Changes to an antibody Fv against an Eggerthellaceae HTH domain

A lysine on a helix near the target's N terminus stood out in the starting model, with a light-chain loop gathered around both its charged tip and its backbone. The target was an HTH (helix-turn-helix) domain-containing protein from Eggerthellaceae, possibly a single domain of it, and the binder was an antibody Fv. All structures and binding effects here were estimated by computation, and only experiments could confirm them.

Target sequence: MSSAQKRILGYISAETTLSDGVRCSKKELAKQAGCSVQTVDRAIFRLRKLGLVEVEECHAESGAQTANLYRAKR

Starting design: VH: QVQLQESGPGLVKPSQTLSLTCSFSGFSLDTTGYGIGWIRQPSGKGLEWLAHINYRGVVFYNPSLKSRLTISKDTSKNQVSLKITSVTAADTAVYFCARVHHFEQPLESWGQGTLVTVSS VL: DIQMTQSTSSLSASVGDRVTITCRASQSIIFRLNWYQQKPGKAVKLLIYWANELHSGVPSRFSGSGSGTDYTLTISSLQQEDFATYFCQQFDYPHLTFGQGTKLEIK

Numbering is sequential along each chain and follows no antibody scheme. Binder residues are marked heavy or light, and unmarked residues belong to the target. Each design was made from the best one so far, called the parent, and compared with it.

At the start, light W50, N52 and E53 surrounded that lysine, target K6. Heavy R56 formed a salt bridge with target E15, heavy V58 and F60 covered the patch at target T17 and L18, and heavy F103 lay against target Y11 and Q32. Light D92 paired with target R74.

Design 1 made the change heavy N54L, and the predicted effect was neutral. In this CDR-H2 position both asparagine and leucine only grazed target L18, so the more hydrophobic side chain found no new packing. The parent was kept.

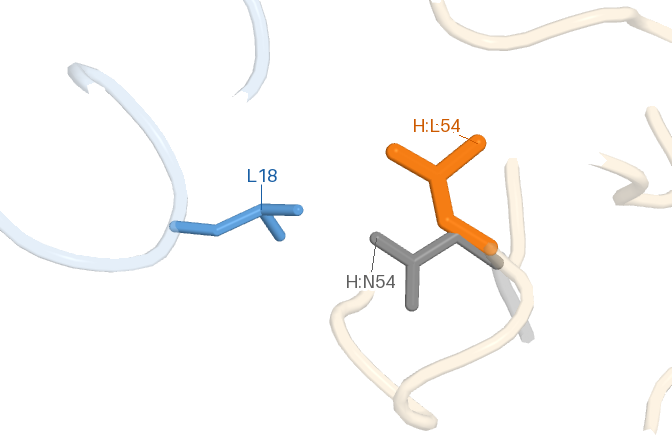
Heavy N54L beside target L18, with the old side chain in gray, the new one in orange and the target in blue. These views use one predicted model apiece and draw its polar contacts as dashes; only those that persist from model to model count as bonds in the text.

Design 2 combined heavy R56Y, H102W and F103M with light W50F, for a strongly negative predicted effect. The binder could not be placed reliably, so only the old contacts offered clues. Tyrosine could not reproduce the salt bridge from heavy R56 to E15, and tryptophan may have been too bulky where heavy H102 skimmed target G10 and A14. The aromatic side chains facing Y11 and K6 were replaced too.

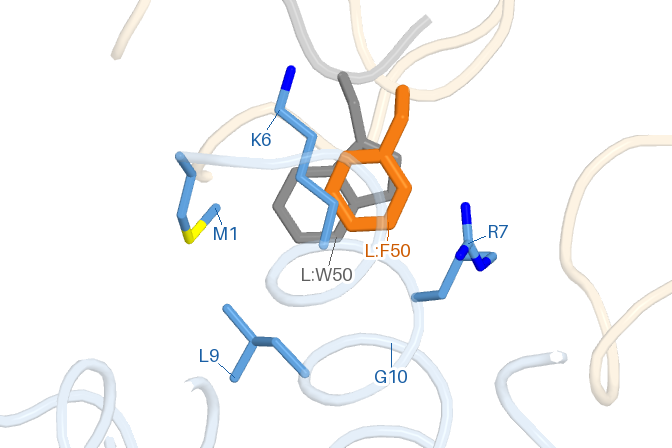
Light W50F with target M1, K6, R7, L9 and G10.

Design 3 carried heavy I36L and F60L with light R32Y and H55E. Its predicted effect was strongly negative, and its position on the target was uncertain. In the parent, heavy F60 had rested on T17 and L18, light R32 had brushed L9 and S13, and the other two residues had made no lasting contact. These contacts did not single out a cause.

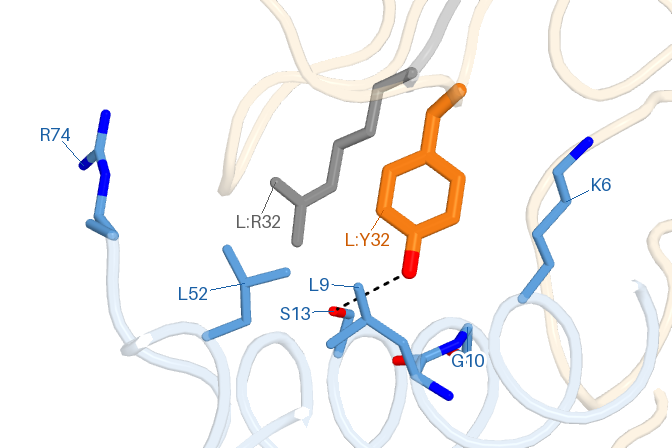
Light R32Y near target K6, L9, G10 and S13.

For design 4, heavy F103L with light F31Y, R32D and N52W, the predicted effect was strongly negative. No dependable complex emerged. Leucine removed the ring that had met Y11 and Q32, while a large indole replaced the small amide that had hydrogen-bonded to K6. Either could have hurt, as could the charge reversal at light 32.

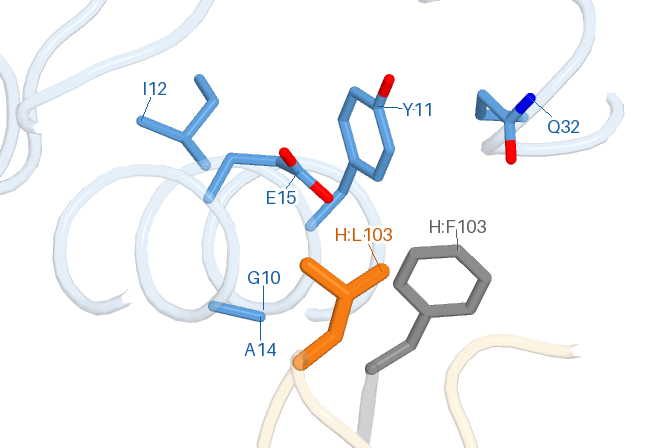
Heavy F103L, overlaid on the parent's pose, with target Y11, A14, E15 and Q32.

Heavy R56K and light R32F, E53V and Y93G gave design 5 a large negative predicted effect, with no trustworthy binding geometry. Light E53 had supplied a hydrogen bond to S3 and a salt bridge to K6, neither of which valine can make. Glycine at light 93 also removed the side chain lying on T17 and may have loosened CDR-L3.

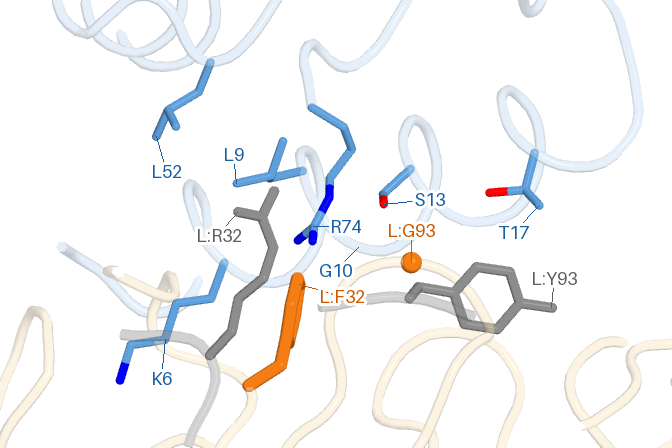
Light R32F and Y93G with target L9, G10, S13 and T17.

Design 6 introduced heavy T32R, H102L and E108D with light N52D, and the predicted effect was positive. Heavy T32 had made no steady contact, but the longer, positively charged arginine reached E15 and formed a salt bridge. At light 52, aspartate turned a hydrogen bond with K6 into a salt bridge while keeping nearly the same shape. Heavy L102 only skimmed G10 and A14, as histidine had, and heavy 108 still had no regular partner on the target. The new charge pairs were the likeliest explanation, though this design could not apportion the gain. All four changes entered the new parent.

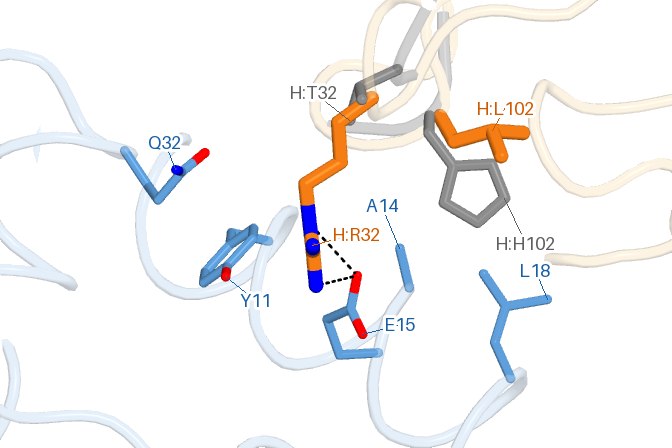
Heavy H102L and T32R with target Y11, A14, E15 and L18.

In design 7, heavy F103Q with light F31V, E53Y and Y93T had a strongly negative predicted effect, and the model settled on no clear placement. The parent's rings at heavy 103, light 31 and light 93 had covered target Y11 and A14, M1, and T17, respectively. Removing them probably cost packing, while tyrosine at light 53 took away a negative charge beside K6.

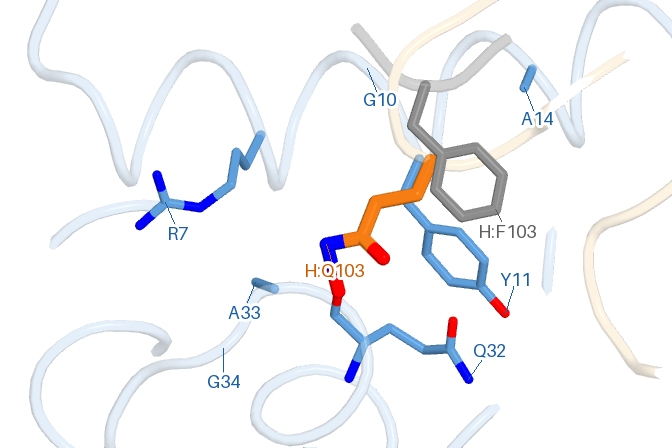
Heavy F103Q with target G10, Y11, A14 and Q32.

Design 8 joined heavy R56W to light F31I, D52N and D92H. The predicted effect was negative, and the new contacts could not be read with confidence. Heavy R56, light D52 and light D92 had formed salt bridges with target E15, K6 and R74, so poorer charge matching was a plausible cause. The ring against M1 was also gone.

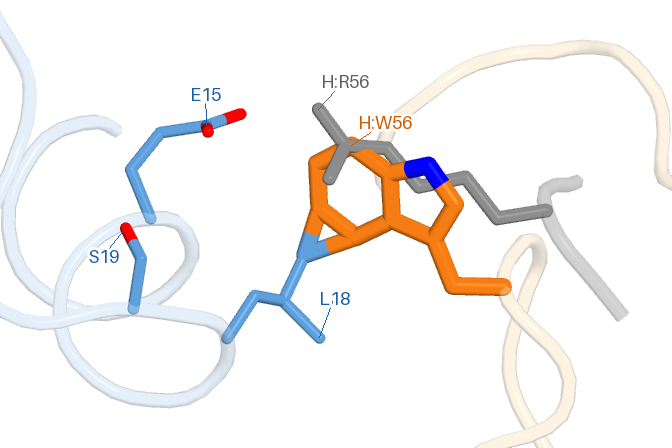
Heavy R56W beside target E15, L18 and S19.

Light W50F and D92Q made up design 9, whose predicted effect was strongly negative. The parent's tryptophan had spread across M1, K6 and L9 and made a backbone hydrogen bond with K6. Phenylalanine offers less surface and no ring NH, and glutamine could not keep the salt bridge to R74. With no reliable complex to inspect, either loss remained a possible cause.

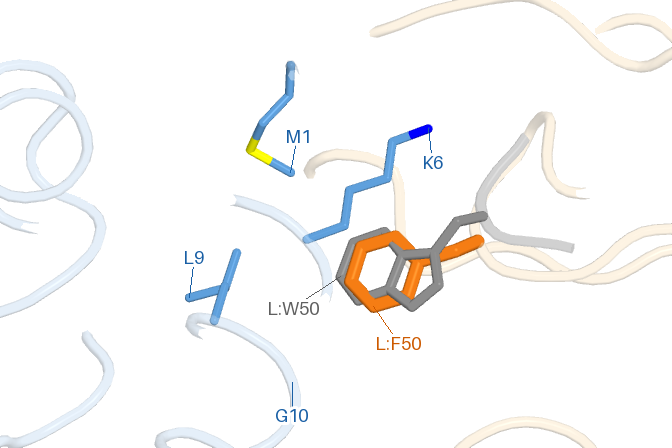
Light W50F with target M1, K6, L9 and G10.

Design 10 tried heavy Y55S, R56N and F103Y with light F31M, and its predicted effect was positive. Heavy Y103 kept the ring on Y11 and A14, extended its packing to E15 and Q32, and hydrogen-bonded to E15, as suits a hydroxyl beside a carboxylate. Light M31 lay against K6, whereas phenylalanine had lain against M1. Heavy S55 lost the tyrosine's faint contacts, and heavy N56 gave up the E15 salt bridge and merely brushed L18.

Elsewhere, heavy R32 gained a hydrogen bond to S19, light R32 gained one to S13, and heavy L102 settled onto L18, although light D92 lost its salt bridge to R74. Arginine at heavy 56 may have been dispensable because E15 now had other partners. The four changes were carried forward together.

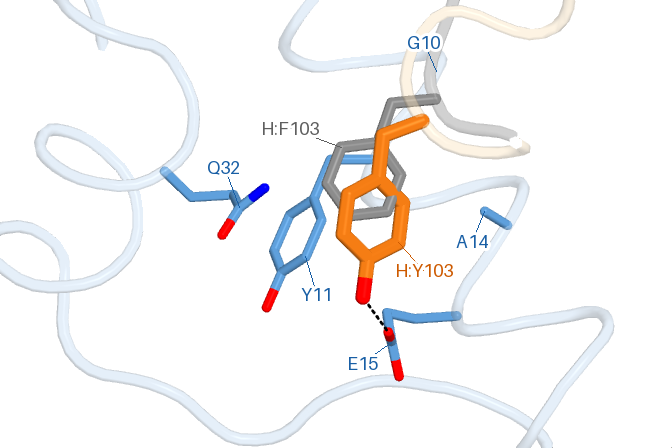
Heavy F103Y with target G10, Y11, A14, E15 and Q32.

Light P94E alone produced a positive predicted effect in design 11. Proline had hardly reached R74, whereas glutamate packed against it and formed a salt bridge, giving the target's terminal arginine an acidic partner again. Heavy R32 also gained packing on L18 and heavy N56 bonded to the L18 backbone, while heavy V58 slipped off that residue. The benefit may therefore have included a small shift of the whole interface. This design became the parent.

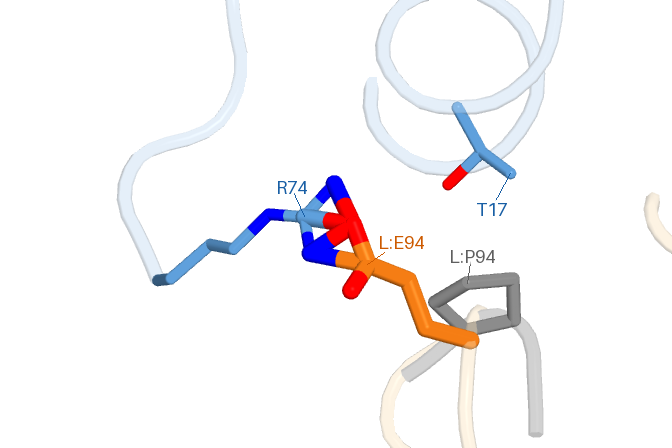
Light P94E with target T17 and R74.

Design 12 paired heavy N54L with heavy F60L, and the predicted effect was positive. Heavy N54 was by now resting on L18, so leucine offered a hydrophobic match at a contact that had been marginal in design 1. Heavy L60 stayed on T17 as phenylalanine had. Heavy V58 returned to L18, while light E94 lost its packing on R74. A snugger fit of CDR-H2 seemed likely, though neither leucine could be credited alone. Both were kept.

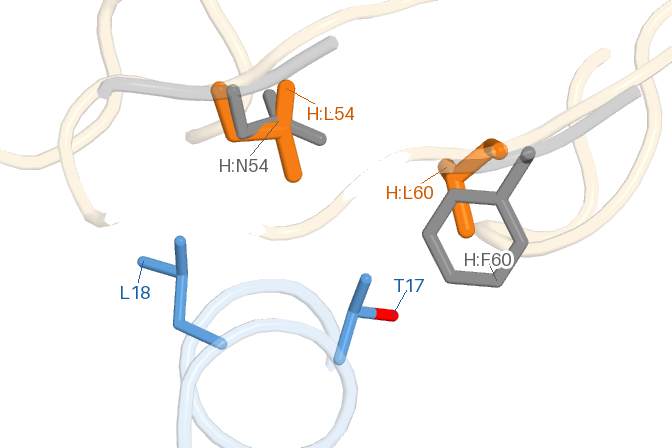
Heavy N54L and F60L beside target T17 and L18.

Design 13 made the single reversion heavy R32T, with a strongly negative predicted effect. Arginine had bridged to E15, lain along L18 and hydrogen-bonded to S19, and the short threonine held none of these. The bond from heavy N56 to the L18 backbone also disappeared, and a new contact between light Y93 and G10 did not compensate. This isolated heavy R32 as a major contributor to predicted binding, probably through both reach and charge.

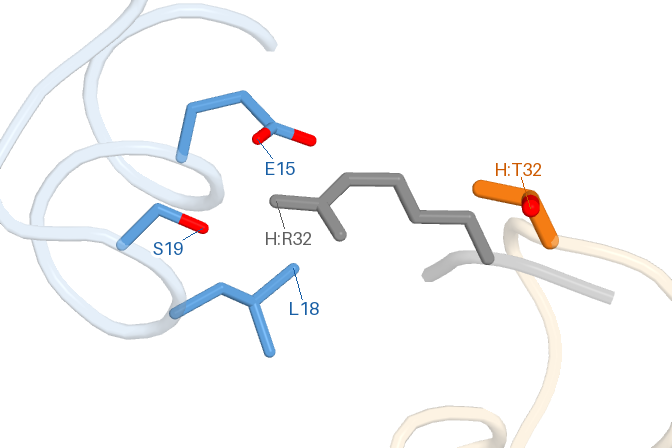
Heavy R32T with target E15, L18 and S19.

With heavy R32W and L102M and light E53S and Y93S, design 14 showed a large negative predicted effect and could not be positioned with any certainty. The changes removed charged partners of both E15 and K6. They also replaced the leucine on A14 and L18 and the tyrosine on S13 and A14. Given design 13, losing heavy R32 may have been enough by itself.

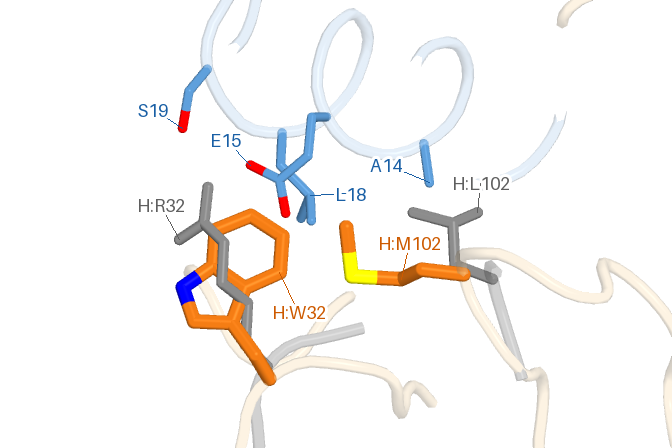
Heavy R32W and L102M, overlaid on the parent's pose, with target A14, E15, L18 and S19.

For heavy V58K, design 15, the predicted effect was about neutral. Valine's hydrophobic contact with L18 gave way to lysine lying along T17 and hydrogen-bonding to its backbone. The trade appeared even, and the parent kept its valine.

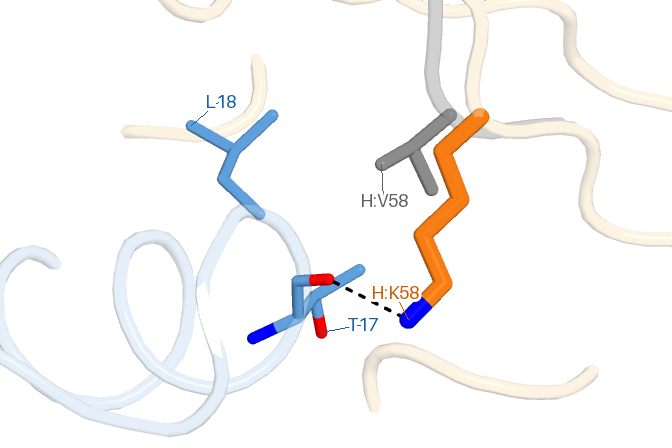
Heavy V58K beside target T17 and L18.

Design 16 combined heavy L60F with light R32W, and the predicted effect was negative. Phenylalanine still met T17, but heavy V58 lost L18, the reverse of what happened in design 12. Light W32 exchanged the hydrogen bond to S13 for packing on L9 and G10, while light W50 left M1 and L9 and picked up R7. The two tryptophans may have competed for the same surface, though the heavy-chain change could also have contributed.

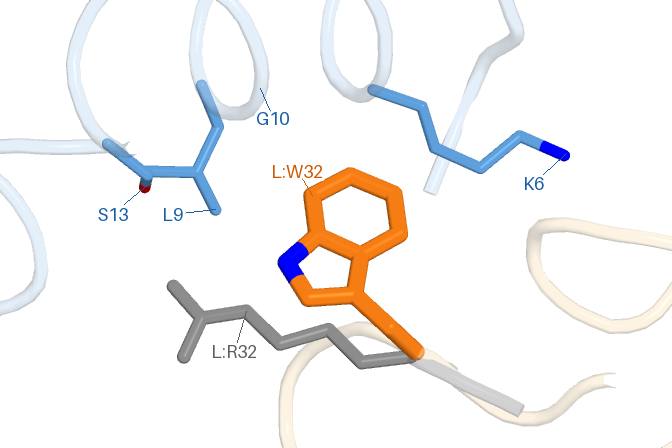
Light R32W with target K6, L9, G10 and S13.

In design 17, heavy Y103G with light I30V, M31I and W50Y had a strongly negative predicted effect. Glycine lost the packing on Y11, A14 and E15 and the hydrogen bond to E15, leaving only glancing contacts. Light Y50 still touched K6 but lacked the backbone hydrogen bond and the reach to M1 and L9. Light V30 kept its contact with target L52, and light I31 kept M1 and K6, so the two aromatic positions were the likelier causes. Heavy V58 and L60 also came away from the target, and light E53 lost its bond to S3.

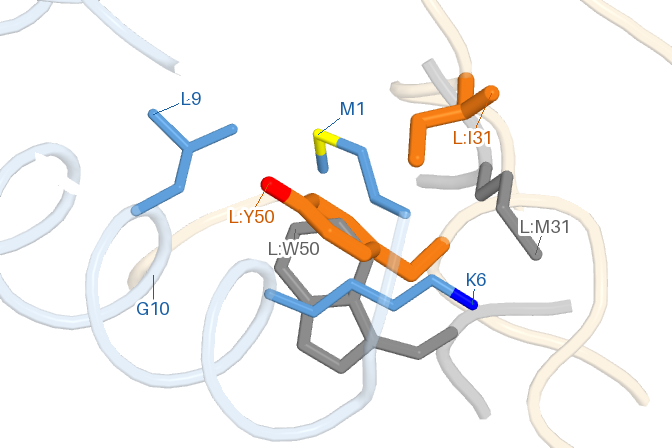
Light W50Y and M31I with target M1, K6, L9 and G10.

Design 12 was the best overall, with a confidently modelled interface and a large positive predicted effect relative to the start. It carried heavy T32R, N54L, Y55S, R56N, F60L, H102L, F103Y and E108D, and light F31M, N52D and P94E.

Final design: VH: QVQLQESGPGLVKPSQTLSLTCSFSGFSLDTRGYGIGWIRQPSGKGLEWLAHILSNGVVLYNPSLKSRLTISKDTSKNQVSLKITSVTAADTAVYFCARVHLYEQPLDSWGQGTLVTVSS VL: DIQMTQSTSSLSASVGDRVTITCRASQSIIMRLNWYQQKPGKAVKLLIYWADELHSGVPSRFSGSGSGTDYTLTISSLQQEDFATYFCQQFDYEHLTFGQGTKLEIK

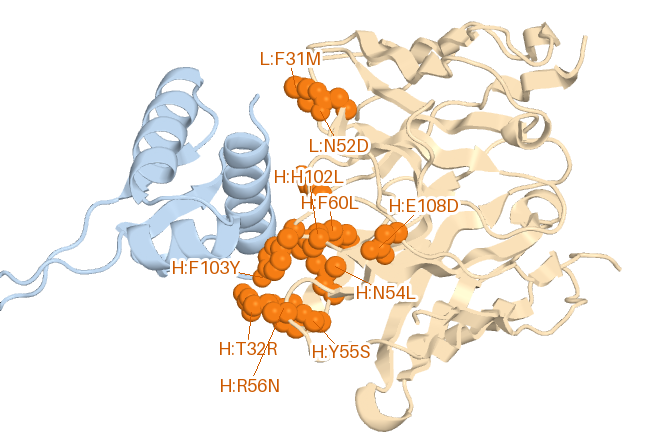
The final complex, with the target in pale blue, the binder in pale orange and side chains that differ from the start as orange spheres.

The predictions favored a binder that matched the charges at target K6 and E15 and covered the helix face around them. The clearest requirement was a long, positive arginine at heavy 32, reaching E15, L18 and S19. Beside it, tyrosine at heavy 103 offered both a ring for Y11 and A14 and a hydrogen bond for E15. Around K6, the favored arrangement was acidic side chains at light 52 and 53 with a broad tryptophan at light 50.

The patch at target A14, T17 and L18 suited medium aliphatic side chains, with leucines at heavy 54, 60 and 102, while heavy 58 accepted valine or lysine. Light R32 and Y93 held the middle of the helix near target S13, and hydrophobic residues at light 30 and 31 met target L52 and M1. Glutamate at light 94 helped when introduced, although its R74 salt bridge was not among the final model's contacts.

The predictions argued against shortening heavy R32 to threonine. They also disfavored removing the acids near K6, shrinking the aromatics at light 50, light 93 and heavy 103, and putting an aromatic or acidic residue at light 32, though these lessons were less certain because they came from designs with several changes at once.